# Nanobody design review: a Roadblock/LAMTOR2 domain target

The target is a Roadblock/LAMTOR2 domain-containing protein from the melanogaster group.

Target sequence: MPRDSVQETFNRLTELPGVMGAILVDGSGTVLRSNVNESASQVYANRLVQLVTMSRDLVRDVEPSDDLAYVRLRTRKQELMVATESQHTIIVIQDVQSLDQTRRSTSASARNSTAYDRGSVS

Starting nanobody: QVQLQESGGGLVQPGGSLRLSCAASGTIIRLNNMGWYRQAPGKERELVASIFTDGITNYAESVEGRFTISRDNVKNTLYLQMNSLKPEDTAMYYCRDFSDDSWGQGTQVTVSS

Every structure here is predicted, and every judgment of binding is computed from those structures rather than measured.

## CDR2 and the target's Met20 region

Step 1 introduces Phe52Gln into the starting binder (numbered sequentially, not by an antibody scheme) and produces a predicted loss in binding. Phe52, in CDR2, rests against target Thr14, Val19, Met20 and Asn35, whereas the glutamine variant has no reliable pose. This partly hydrophobic patch probably suits a ring better than a polar amide. The starting design remains the current lead.

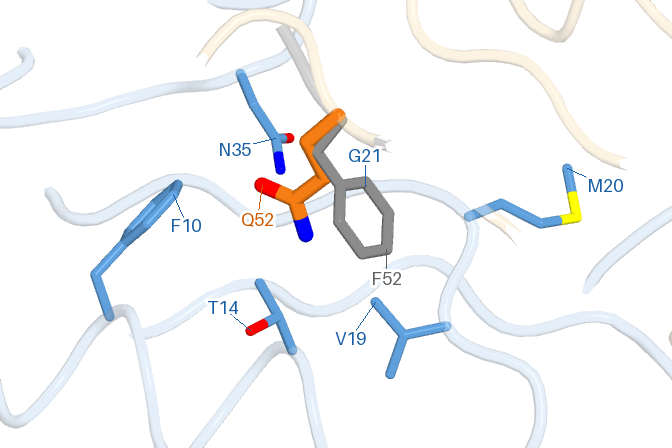
Phe52Gln, overlaid on the earlier pose, with the old side chain gray, the new one orange and target residues, including Val19 and Met20, blue. Only one of the repeated predictions is pictured each time, with dashes for its possible hydrogen bonds; the text counts only contacts that most of the models share.

When step 2 introduces Ser50Ala+Thr53Leu, predicted binding declines. These CDR2 residues originally just graze target Val19 and Asn35, respectively, and the variant cannot be placed with confidence. Both swaps remove a hydroxyl, but such faint contacts do not explain the loss.

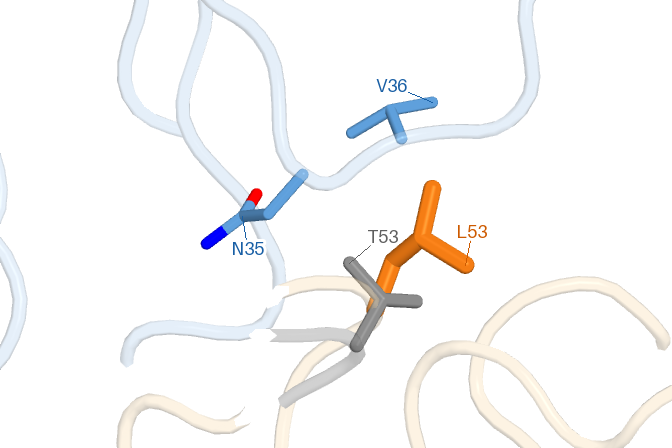
Thr53Leu beside target Asn35 and Val36.

Relative to the current lead, step 3's Phe52Trp+Thr53Asn+Asp101Trp is predicted to bind worse. It enlarges the ring at 52, changes its neighbour and removes the CDR3 carboxylate paired with target Lys77. No dependable pose emerges, and crowding cannot be separated from the lost charge as a cause.

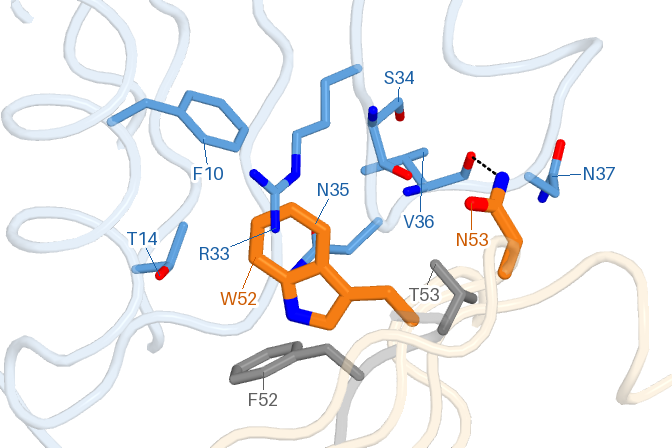
Phe52Trp+Thr53Asn near target Thr14 and Arg33 through Asn37.

## CDR3 and the lighter CDR2 contacts

In step 4, Arg96Trp produces a loss in computed binding. Arg96, in CDR3, lies against target Met20 and forms a salt bridge with target Asp95. Tryptophan is bulkier and cannot pair with that acid as arginine does, which may be why the model finds no convincing placement.

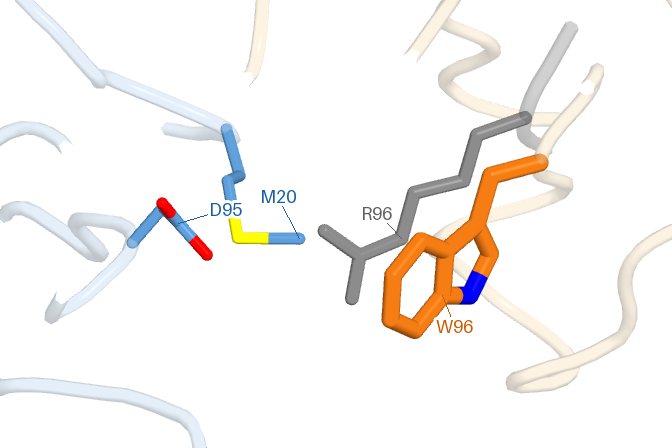
Arg96Trp near target Met20 and Asp95.

When step 5 brings in Ser50Gly+Ile56Val+Phe98Thr, modelled binding declines. All three side chains shrink: Ser50 brushes target Val19, Ile56 skims target Gln7, Asn11 and Thr14, and CDR3's Phe98 leans on target Met20. The pose becomes uncertain, plausibly through lost packing, though no swap is isolated.

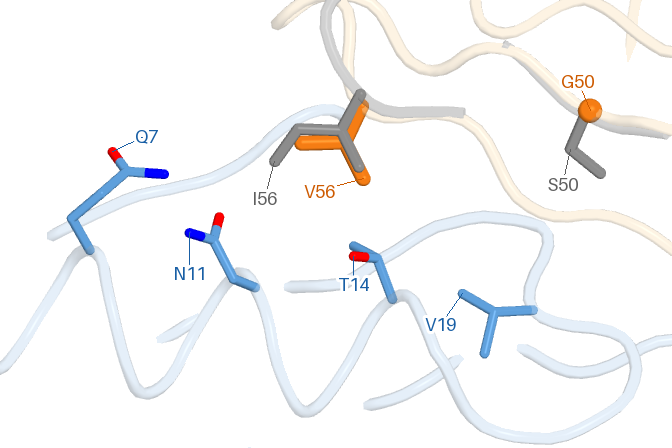
Ser50Gly+Ile56Val, overlaid on the earlier pose, near target Asn11, Thr14 and Val19.

Against the current lead, step 6's Ile56Thr+Ser99Asp is expected to bind worse. It makes the light contact at 56 more polar and adds a charge at CDR3 position 99, which has no consistent partner. The variant's placement is unresolved, and the contacts offer no clear reason.

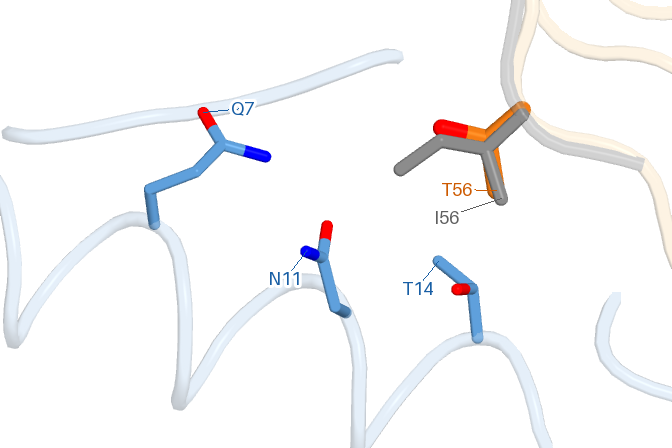
Ile56Thr, overlaid on the earlier pose, near target Gln7, Asn11 and Thr14.

Introduced alone in step 7, Thr53Ser produces a predicted loss in binding. Only a methyl group goes, from a residue scarcely reaching target Asn35, yet the pose becomes unreliable. Threonine's branching may help shape CDR2, although the contacts do not show this.

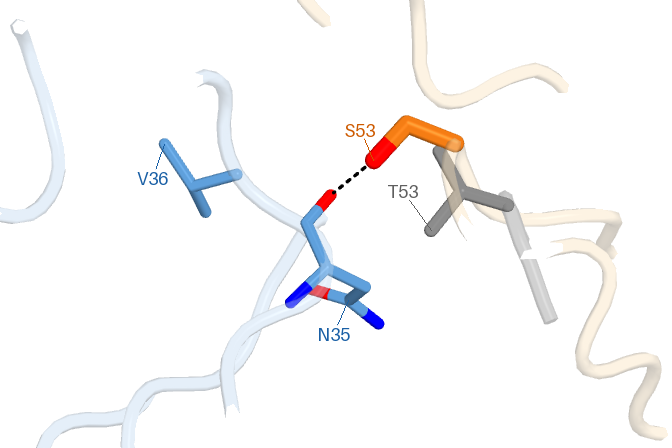
Thr53Ser beside target Asn35 and Val36.

## The target's Thr14 to Met20 stretch

When step 8 introduces Asn58Leu+Ser99Ile, computed binding falls. Asn58, in CDR2, hydrogen-bonds to the backbone of target Thr14 and Leu16 and touches target Glu15. A leucine side chain cannot make those bonds, a possible cause, but the second swap and an uncertain pose leave this open.

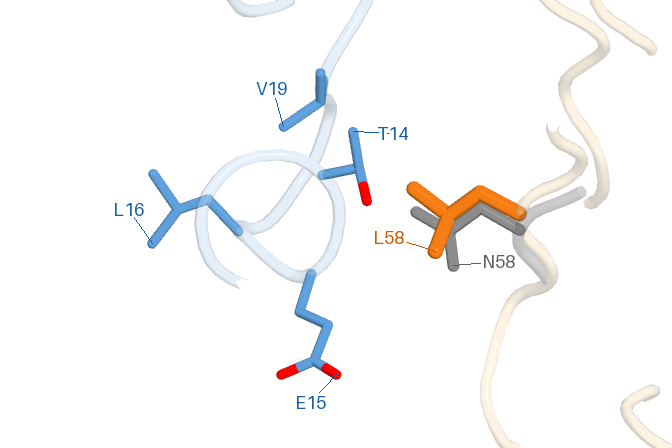
Asn58Leu near target Thr14, Glu15 and Leu16.

Relative to the current lead, step 9's Asn58Trp+Ser99Gln is predicted to bind worse. A large indole replaces the amide bonded to the target's backbone, while the unengaged side chain at 99 lengthens. With no trustworthy pose, neither new residue can be assigned contacts or blame.

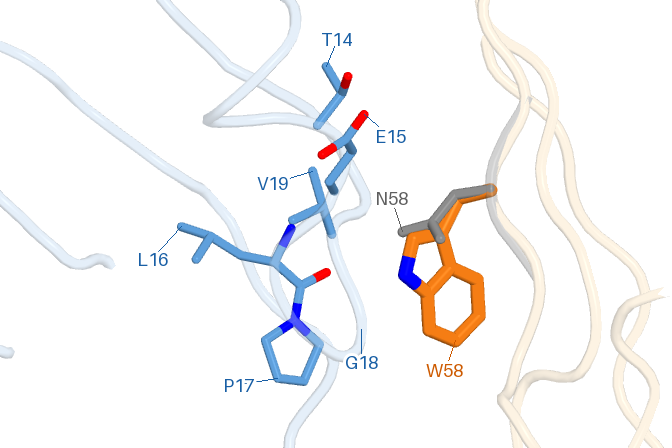
Asn58Trp, overlaid on the earlier pose, along target Thr14 through Val19.

In step 10, Arg96Lys+Phe98Ala produces a loss in modelled binding. Both original residues contact target Met20. Lysine keeps the charge that faces target Asp95 but changes its geometry, and alanine removes a ring. Thinner packing on the methionine may explain the poorly defined complex.

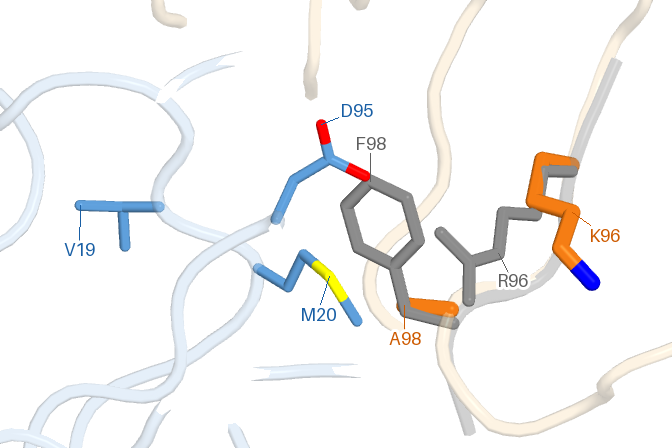
Arg96Lys+Phe98Ala, overlaid on the earlier pose, near target Met20 and Asp95.

When step 11 introduces Leu31Asp+Phe98Tyr, predicted binding improves. Tyr98 preserves the aromatic contact with target Met20, while CDR1 position 31 has no stable partner before or after. In the binder's framework, the Arg45 backbone gains a hydrogen bond to target Gln101, and Tyr37 loses one to target Asp95. These shifts do not clearly explain the gain. Both swaps enter the current lead.

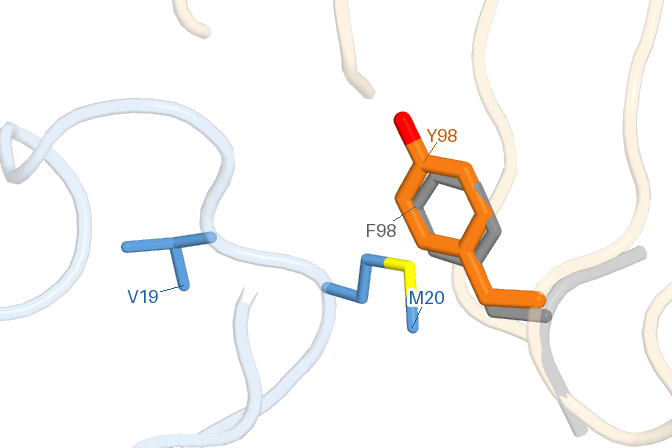
Phe98Tyr beside target Val19 and Met20.

Against this new lead, step 12's Phe52Tyr+Asp54Gly+Asn58Thr is expected to bind far worse. It adds a hydroxyl to the ring by target Met20, removes a salt bridge with target Arg33 and alters the residue bonded to the backbone of target Thr14. Any of these could account for the absence of a credible pose.

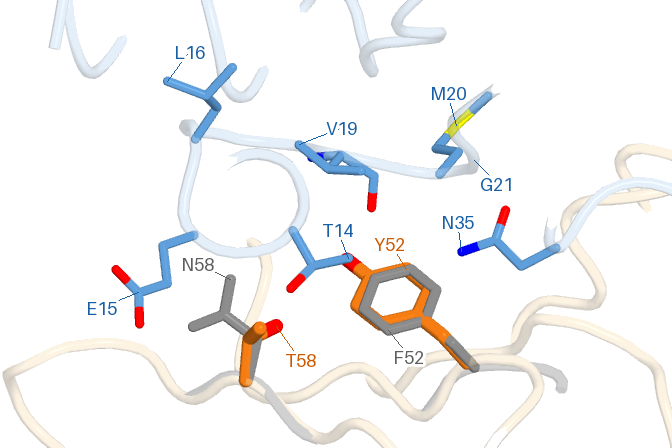
Phe52Tyr+Asn58Thr, overlaid on the earlier pose, near target Thr14, Met20 and Asn35.

In step 13, Phe52Ile+Arg96Ser produces a large predicted loss in binding. Two side chains against target Met20 shrink, and the charge paired with target Asp95 disappears. The variant has no reliable placement, consistent with the earlier single swaps at both positions.

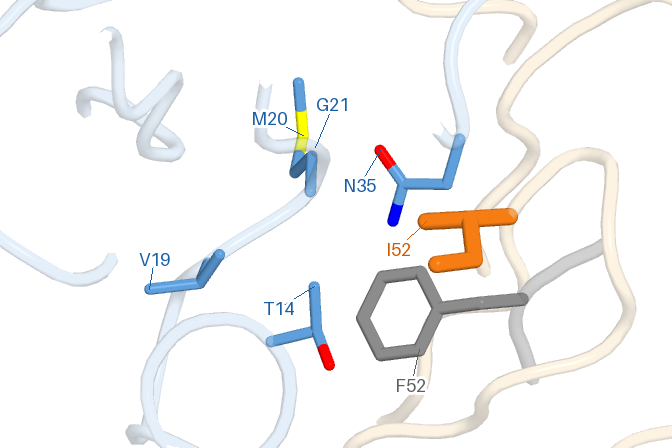
Phe52Ile near target Val19, Met20 and Asn35.

## CDR1 beside target Asn35

When step 14 introduces Asn33Trp, computed binding declines sharply. Asn33, in CDR1, hydrogen-bonds to the backbone of target Met20 and Asn35, and also to the latter's side chain. An indole is probably too large for this spot, and the model cannot settle on a pose.

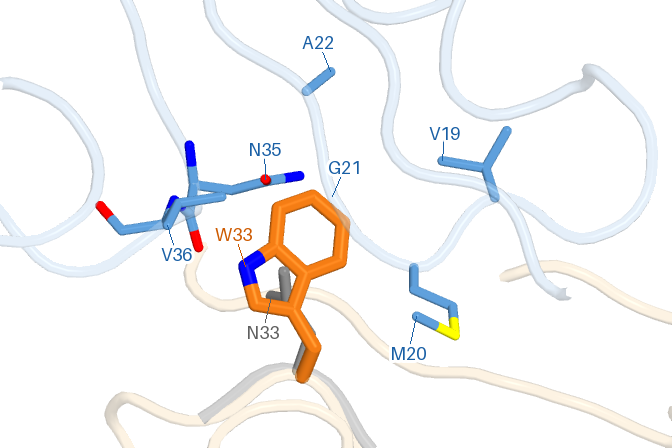
Asn33Trp, overlaid on the earlier pose, near target Met20, Gly21 and Asn35.

Relative to the current lead, step 15's Asn33Ala is predicted to bind far better. Alanine gives up those hydrogen bonds and nestles against target Val36. Binder Asn32 gains a hydrogen bond to target Asn37, binder Tyr37 regains target Asp95, and binder Phe52 reaches target Gly21, while binder Arg45 releases target Gln101. Together with step 14, this suggests that a small residue lets the surrounding surfaces fit better, outweighing the lost bonds. Ala33 is carried forward.

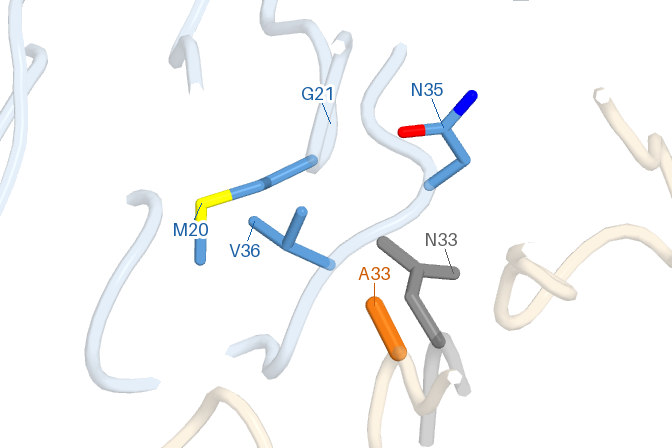
Asn33Ala near target Met20, Asn35 and Val36.

## CDR2 and the target's Pro17 loop

In step 16, Ile56Gly+Asn58Trp+Ser99Gln produces a large gain in modelled binding. Beforehand, Asn58 bonds to the backbone of target Thr14, Leu16 and Val19. Trp58 keeps the bond to target Leu16 and spreads across target Thr14, Pro17, Gly18 and Val19, offering both a flat face and a hydrogen-bond donor. Gly56 gives up the isoleucine's packing against target Asn11 and Thr14, and Gln99 touches target Asn37, as serine by now does.

Elsewhere in the binder, Ser50 gains a bond to the backbone of target Val19, Phe52 leaves target Thr14, and Arg96 loses its salt bridge. All three swaps join the current lead. Two of them fare worse in step 9, so context matters: Gly56 may make room for the indole, or the swaps adopted since may reposition it.

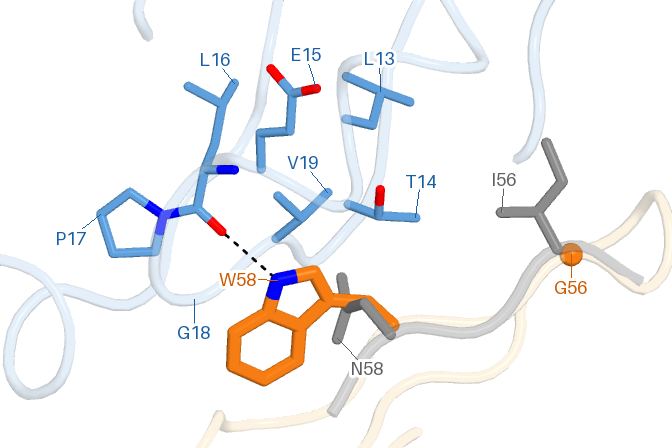
Ile56Gly+Asn58Trp along target Leu13 through Val19.

When step 17 introduces Trp58Asn, predicted binding drops steeply. The restored asparagine only skims target Thr14 and Glu15, without the indole's broad packing or backbone bond. This isolates Trp58 as important in the current lead, which keeps it.

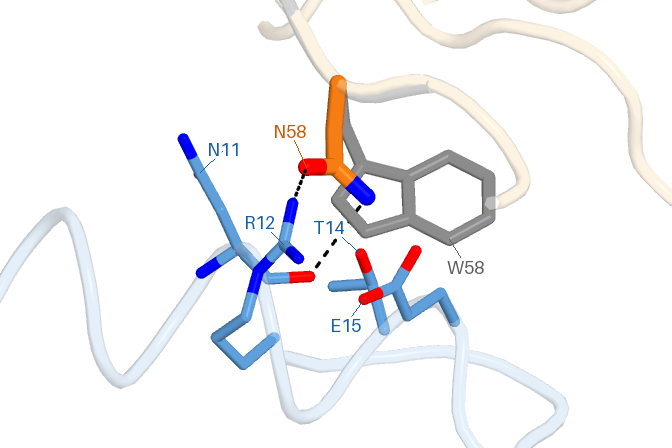
Trp58Asn near target Thr14 and Glu15, with the old binder overlaid on the new pose.

Relative to the current lead, step 18's Thr53Ser+Trp58Asn is expected to bind far worse. In the lead, Thr53 sits against target Asn35 and Val36 and hydrogen-bonds to their backbone. Ser53 and Asn58 instead brush target Asp67 and Asp61, respectively, suggesting a move to another surface. The binder's hydrogen bonds to target Asn37 and Asp95 also vanish. Neither swap is kept.

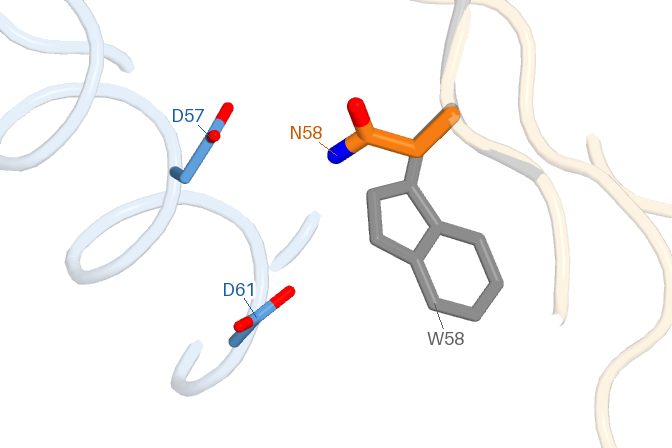
Trp58Asn near target Asp57 and Asp61, with the old binder overlaid on the new pose.

## The whole interface

The best design carries Leu31Asp+Asn33Ala+Ile56Gly+Asn58Trp+Phe98Tyr+Ser99Gln. Its interface is modelled with confidence, and it is predicted to bind far better than the start.

Final sequence: QVQLQESGGGLVQPGGSLRLSCAASGTIIRDNAMGWYRQAPGKERELVASIFTDGGTWYAESVEGRFTISRDNVKNTLYLQMNSLKPEDTAMYYCRDYQDDSWGQGTQVTVSS

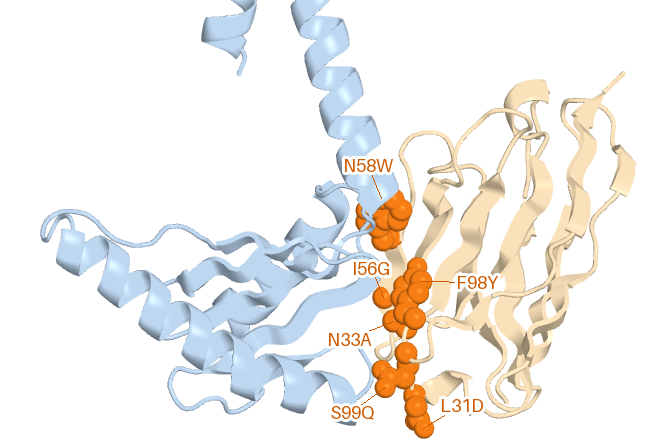
The final complex, with the target pale blue, the binder pale orange and side chains that differ from the start as orange spheres.

The predictions favor aromatic binder residues over the target's Thr14 to Gly21 stretch: phenylalanine at 52, a ring such as tyrosine at 98, and tryptophan at 58, whose benefit appears only alongside the other adopted swaps. They also favor a small side chain at 33 and threonine at 53, next to target Asn35 and Val36.

Polar contacts surround this core, though none of the following is tested alone. Binder Asp54 and Asp101 pair with target Arg33 and Lys77, while binder Asn32, Tyr37 and Ser50 hydrogen-bond to target Asn37, Asp95 and the Val19 backbone, respectively.

The predictions argue against bulk at binder position 33, replacing Phe52, trimming Thr53 or returning Trp58 to asparagine. Arg96 also merits caution: its salt bridge is absent from the final model, but every variant that replaces it is predicted to bind worse.